Interviewer: What is the starting design, and how does it sit? The target is an archaeal putative 2'-deoxynucleoside 5'-phosphate N-hydrolase 1: MRIFFAGSIRGGRSMLPVYIHIVEMLKKQGHEVVSEHVASAGLEKIEARITDEEIFNNDVGFIDECECLVADVTIPSIGVGYEVGYAVSRSKHVLCVYREDAKVSAMVRGNKLVISVSYKNMEELEKMLALHLQSKIK

The 66-residue minibinder starts as: SPASDAEVRAVLEKLKAAAPKSSQGGRLSMEEIRRIARENGVSVSDLINYNMENPEEGALADIIAR

This is the structural model for those sequences.
Amino acid sequence: MRIFFAGSIRGGRSMLPVYIHIVEMLKKQGHEVVSEHVASAGLEKIEARITDEEIFNNDVGFIDECECLVADVTIPSIGVGYEVGYAVSRSKHVLCVYREDAKVSAMVRGNKLVISVSYKNMEELEKMLALHLQSKIK
Amino acid sequence: SPASDAEVRAVLEKLKAAAPKSSQGGRLSMEEIRRIARENGVSVSDLINYNMENPEEGALADIIAR
């Protein structure tokens, strides 16, 4: 399945390893990640000299190409929130994951068109990704 | 079963010692991190779980090649 992964670019030091691991889990489960630049070293090269308009157009273009958006919403981000809302408006499958101790907006958790699940560790996260992505894509 | 905190900390120290010698600007690839962890009986998931529970230490994020 083609997946767009969304995570806060400024998720800081604690979340970067998690984002990289999510992309690896998705690939291991047989998915194609169309937008892995958030979780990869290539992000710095892509953003060197591009405009905000180009960033926006590229981002929504990748979402339009995907079948599903997967977001980690542990760290509040206007960008991730917009991407979730955009994917819903485009009738994509949307899965949001978050650490169980995160405070997640009602705009995500209260949206009936979004599946949102918490995780306490990487083992639980891997199970949640497998469960919610396999059963949705037949 | 998951590695103990002491086992994970020991691997993080090995990773910190290995990172300055890397040709990747003092950082390690995920493949190198996975290899060192495996050699010491620790999974990448154990490292990430520990890092999430001990964010003030932050060592894993500083080691990973971006």

Designer: The structures are predictions, and every effect on binding is computed rather than measured. The binder's third helix lays Ile48 against the target's Pro17, His21 and Met122, while its Asn49 hydrogen-bonds to Glu123 and the Met122 backbone. From the second helix, Met30 touches target Ile20 and Arg34 pairs with target Glu24. The fourth helix covers the target's Arg13 and Pro17.

Interviewer: What happens with N49H/G58W?

Designer: It ranks far worse, and the model cannot place it reliably. Histidine may fit poorly where the binder's Asn49 makes its hydrogen bonds, though the bulky tryptophan, in a loop without stable target contact, could also be responsible.

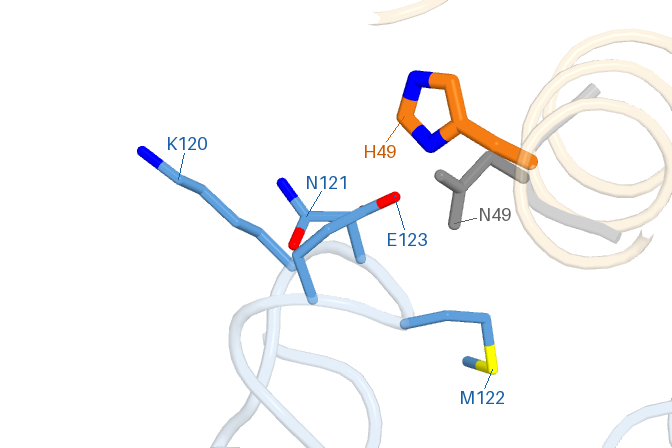
N49H, overlaid on the earlier pose near target Asn121, Met122 and Glu123, with the old side chain gray, the new orange and target residues blue. Each close-up shows one of several predicted models, with close polar atoms joined by dashes; only those that persist from model to model count as bonds in the text.

Interviewer: And N49E/E56L/G58D?

Designer: This is predicted to be very harmful, again with no dependable pose. Glutamate would bring a longer, negative side chain toward target Glu123, but the two loop replacements cloud the cause.

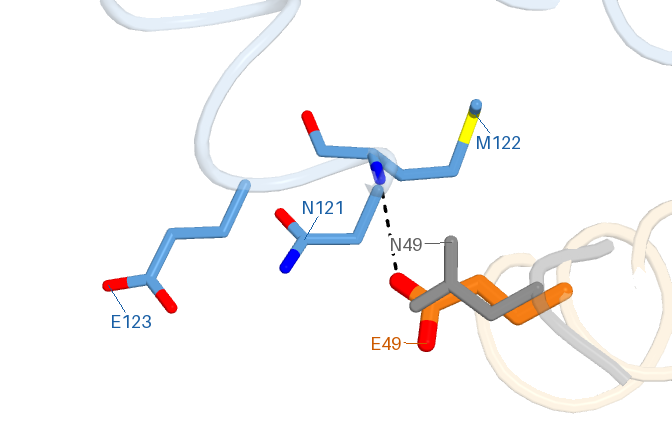
N49E beside target Asn121, Met122 and Glu123.

Interviewer: How does N51F/M52W fare?

Designer: It ranks lower. Binder position 51 loses its faint touch on target Ser14. Trp52 keeps the target's Arg99 but trades Met122 for Tyr119 and Asn121, perhaps a poor exchange of nonpolar packing.

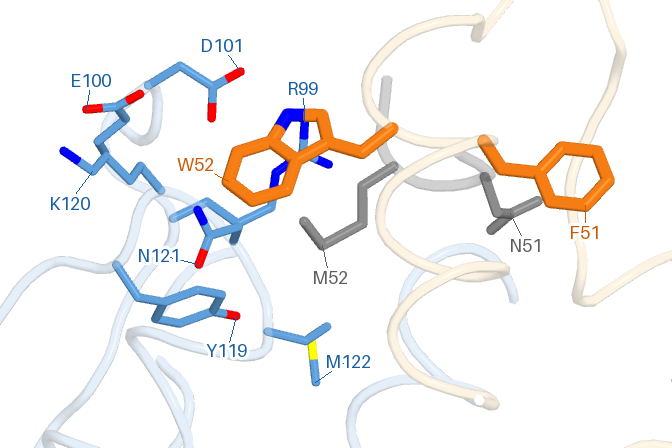
N51F/M52W with target Arg99, Tyr119, Asn121 and Met122.

Interviewer: What about R34E/N49D/N51D?

Designer: It ranks about level, so the starting design remains the current lead. The binder gives up its salt bridge to Glu24 and its hydrogen bond to Glu123. Asp49, shaped much like asparagine, still bonds to the target's Met122 backbone, suggesting that this close fit is what matters.

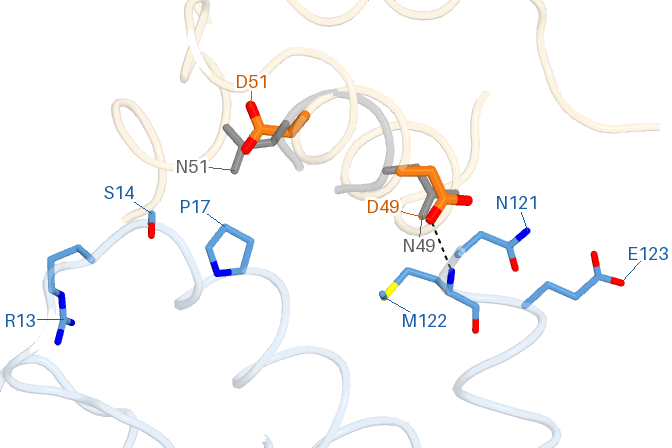
N49D/N51D near target Ser14, Met122 and Glu123.

Interviewer: Suppose the replacements are N49F/N51D/L60T.

Designer: That candidate is far less likely to bind, by the model, and has no trustworthy pose. Phenylalanine cannot make the side-chain hydrogen bonds of Asn49, and threonine offers target Pro17 less nonpolar surface than leucine. Either could contribute.

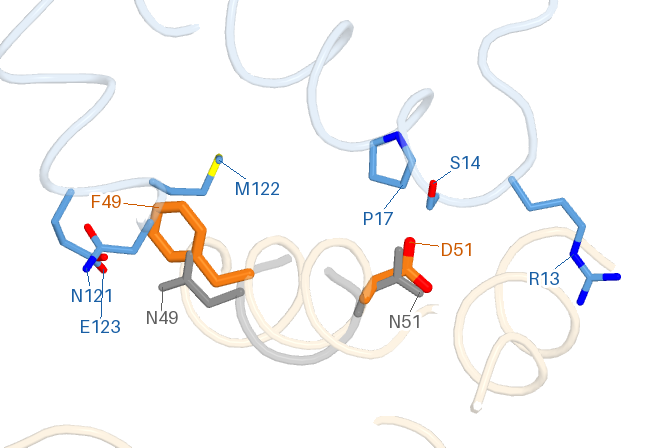
N49F/N51D on the earlier pose, near target Ser14, Met122 and Glu123.

Interviewer: Where does M30Y/P55D land?

Designer: It ranks far higher and becomes the current lead. Where methionine meets only target Ile20, Tyr30 lies against Ile20, His21 and Glu24 and hydrogen-bonds to His21. Binder Ile64 also gains target Leu16. Position 55 has no lasting contact either way, so I infer that tyrosine contributes most, though the replacements come together.

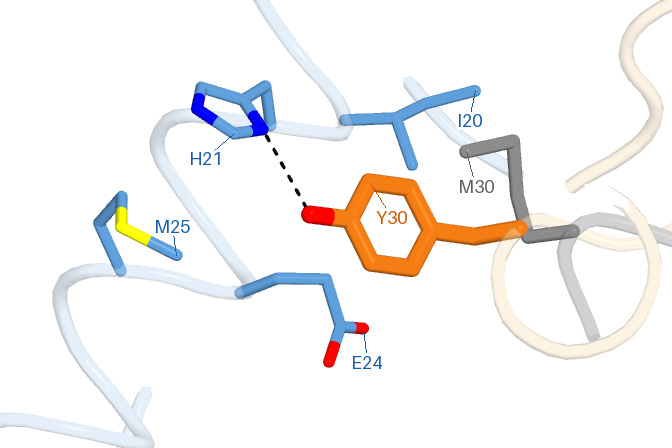
M30Y against target Ile20, His21 and Glu24.

Interviewer: From there, what does Y30E/M52Q/R66M do?

Designer: It is predicted to bind much more weakly. Glu30 keeps a hydrogen bond to target His21 but loses the ring's packing on Ile20 and His21. New hydrogen bonds from Gln52 to the target's Ser14 backbone and Arg99, and a contact between Met66 and target Ala39, apparently do not compensate.

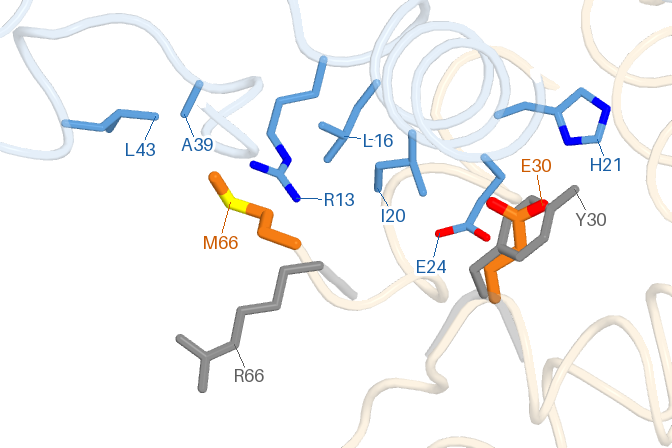
Y30E/R66M with target Ile20, His21, Glu24 and Ala39.

Interviewer: And Y30N/M52I/A61L?

Designer: The ranking falls steeply, and no convincing pose emerges. Asparagine removes the binder's ring, isoleucine adds branching near target Arg99, and leucine may crowd the spot where Ala61 meets target Arg13 and Pro17. Their effects cannot be separated.

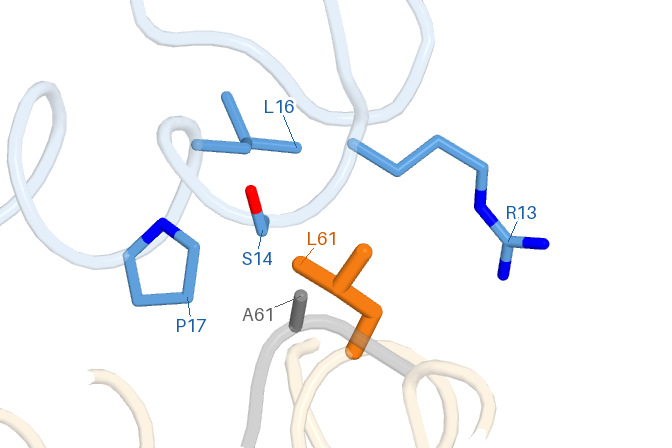
A61L near target Arg13 and Pro17.

Interviewer: What is the prediction for Y30N/I64W/R66F?

Designer: Much weaker binding is expected. Asn30 only grazes target Glu24, and Trp64 loses the target's Leu16 and Ile20. Phe66 covers both, along with Arg13 and Pro17, so a ring at the binder's tail seems unable to make up for those losses.

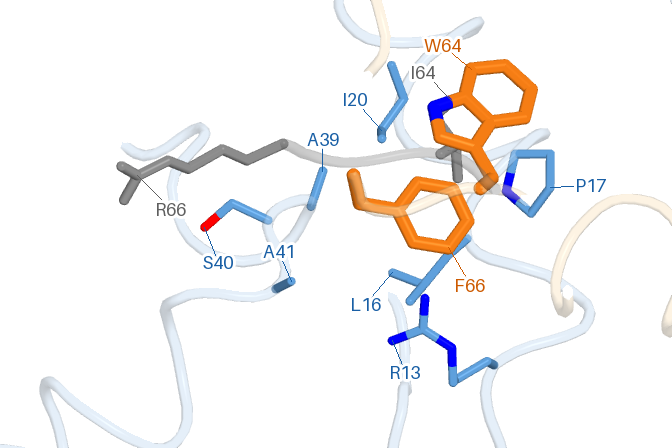
I64W/R66F with target Arg13, Leu16, Pro17 and Ile20.

Interviewer: How about Y30M/S45F/I48F?

Designer: It ranks far lower and cannot be positioned with confidence. Methionine at 30 allows a pose in the starting design, so I suspect the phenylalanines. They may overfill the space where the binder's Ser45 and Ile48 meet target His21 and Met122.

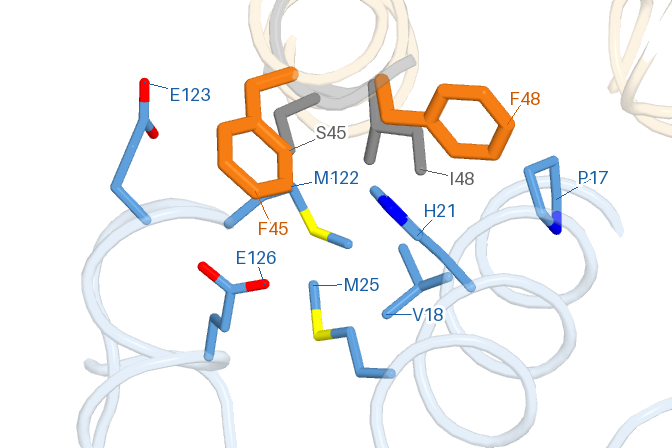
S45F/I48F among target Pro17, His21 and Met122.

Interviewer: And S45D/I48F, with Tyr30 in place?

Designer: This too is predicted to be very harmful, leaving the pose uncertain. The shared Phe48 points toward crowding, but Asp45 also puts a negative charge near target Glu123.

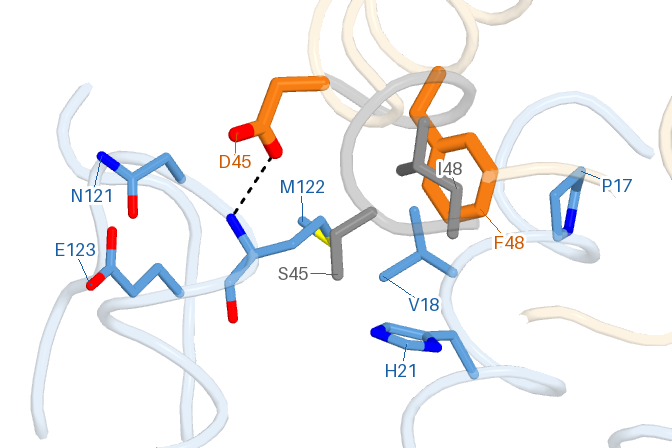
S45D/I48F near target His21, Met122 and Glu123.

Interviewer: What comes of Y30F/A61V?

Designer: It ranks much worse. Without the hydroxyl, Phe30 keeps target Ile20 and Glu24 but loses His21. Val61 adds a contact with target Ser14, yet neither it nor Ile64 makes the current lead's backbone hydrogen bond to target Arg13. Both changes could be costly.

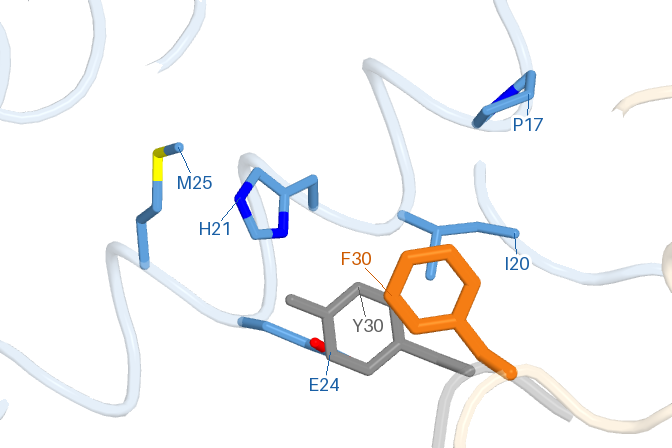
Y30F beside target Ile20, His21 and Glu24.

Interviewer: What does the model make of I48V/I64V?

Designer: It predicts far weaker binding, although each side chain loses just one carbon. Val48 touches target Val18 but leaves His21, and Val64 leaves target Pro17. Isoleucine's reach probably matters at one or both positions.

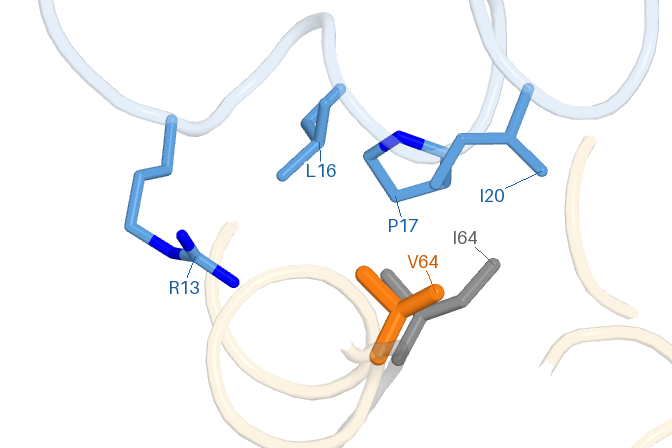
I64V with target Leu16, Pro17 and Ile20.

Interviewer: And R27K/N49P?

Designer: The candidate ranks far below the current lead, without a credible pose. Lysine retains the positive charge near target Arg13. Proline is the likelier cause, since it removes the hydrogen-bonding amide of Asn49 and tends to disrupt helices.

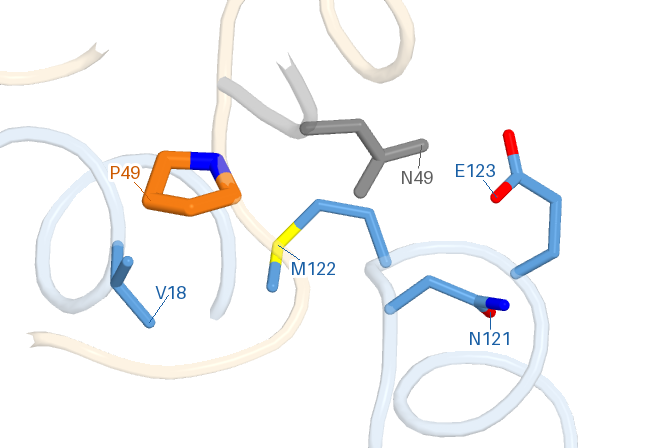
N49P on the earlier pose, beside target Asn121, Met122 and Glu123.

Interviewer: How does R34E/V44I/D55P compare?

Designer: It is predicted to bind more tightly and becomes the current lead. Glu34 forms a salt bridge with target Lys28, where arginine no longer holds a partner. The restored Pro55 rests against target Arg13 and Ser14, with a backbone hydrogen bond to Arg13. The binder's Glu53 and Asp62 pair with Arg99 and Arg13, although Ile44 only brushes His21 and Ser45 loses its hydrogen bond there. Glu34 and Pro55 make no such contacts in earlier designs, so the gain may depend on the combination.

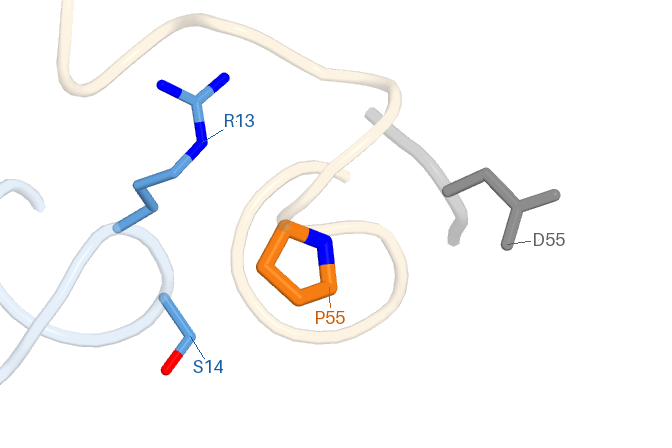
D55P near target Arg13 and Ser14, with the old binder laid onto the new pose.

Interviewer: What about S4T/S45K?

Designer: It is predicted to be harmless but no real help, so the current lead stays. Thr4 makes no stable target contact. Lys45 lies along the target's Met122 and Glu123 and pairs with Glu126, but the salt bridge from binder Glu53 to Arg99 disappears, possibly offsetting that.

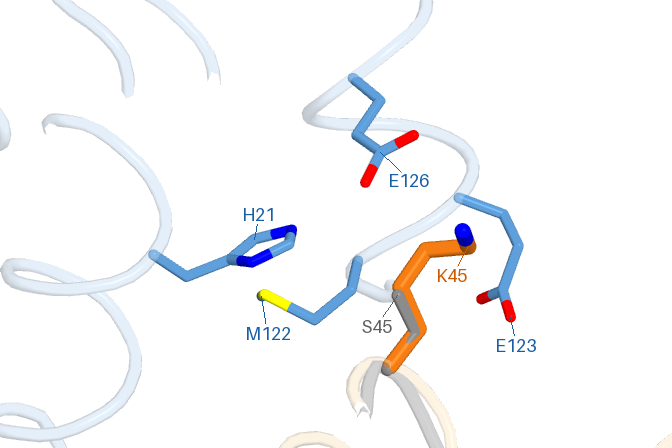
S45K with target Met122, Glu123 and Glu126.

Interviewer: And Y30F/L60F?

Designer: By the model, it is much less likely to bind. Phe30 touches target Ile20 and His21 but loses Glu24 and the hydrogen bond, and the salt bridge to target Lys28 also goes. Phe60 meets target Pro17 just as leucine does. Both Y30F candidates fall sharply, which implicates the hydroxyl without isolating it.

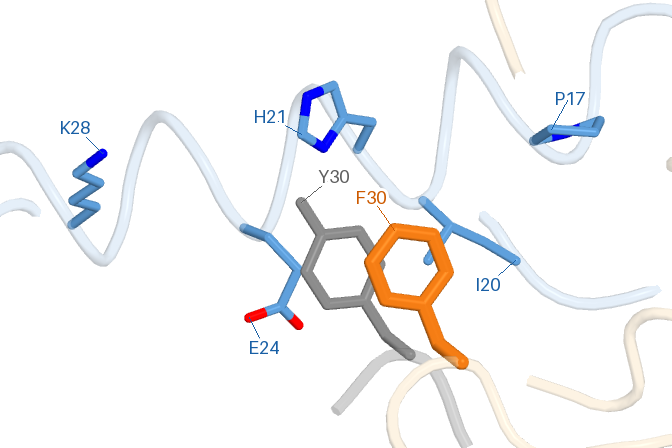
Y30F with target Ile20, His21, Glu24 and Lys28.

Interviewer: Which design ranks best overall?

Designer: The one carrying M30Y/R34E/V44I, with position 55 back to proline. It ranks far above the start and has a confidently predicted interface. Its sequence is: SPASDAEVRAVLEKLKAAAPKSSQGGRLSYEEIERIARENGVSISDLINYNMENPEEGALADIIAR

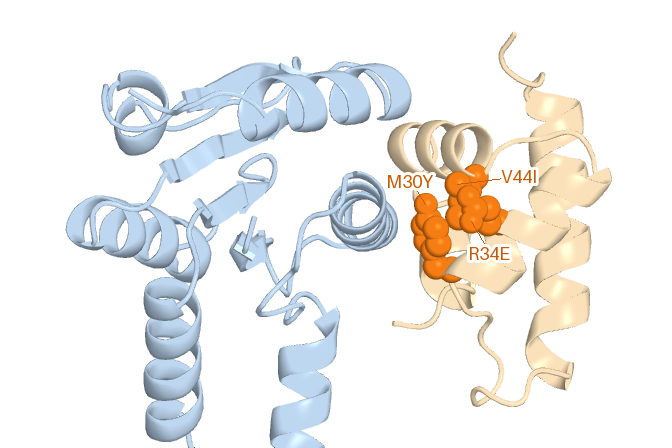
The final complex, with the target pale blue, the binder pale orange and side chains differing from the start as orange spheres.

Interviewer: So what does this target want from a binder?

Designer: The predictions favor tyrosine at binder position 30, offering a ring to target Ile20 and a hydroxyl to His21. They favor isoleucine at 48, against the target's Pro17, Val18, His21 and Met122, and a compact polar residue at 49, asparagine or possibly aspartate, for the Met122 backbone. Around that core, they favor keeping the binder's nonpolar Met52, Pro55, Leu60, Ala61 and Ile64, with acidic residues at 34, 53 and 62 facing target Lys28, Arg99 and Arg13.

They disfavor replacing Tyr30, resizing Ile48, or putting larger residues or proline at 49. Because every candidate combines replacements, these preferences are inferred from patterns.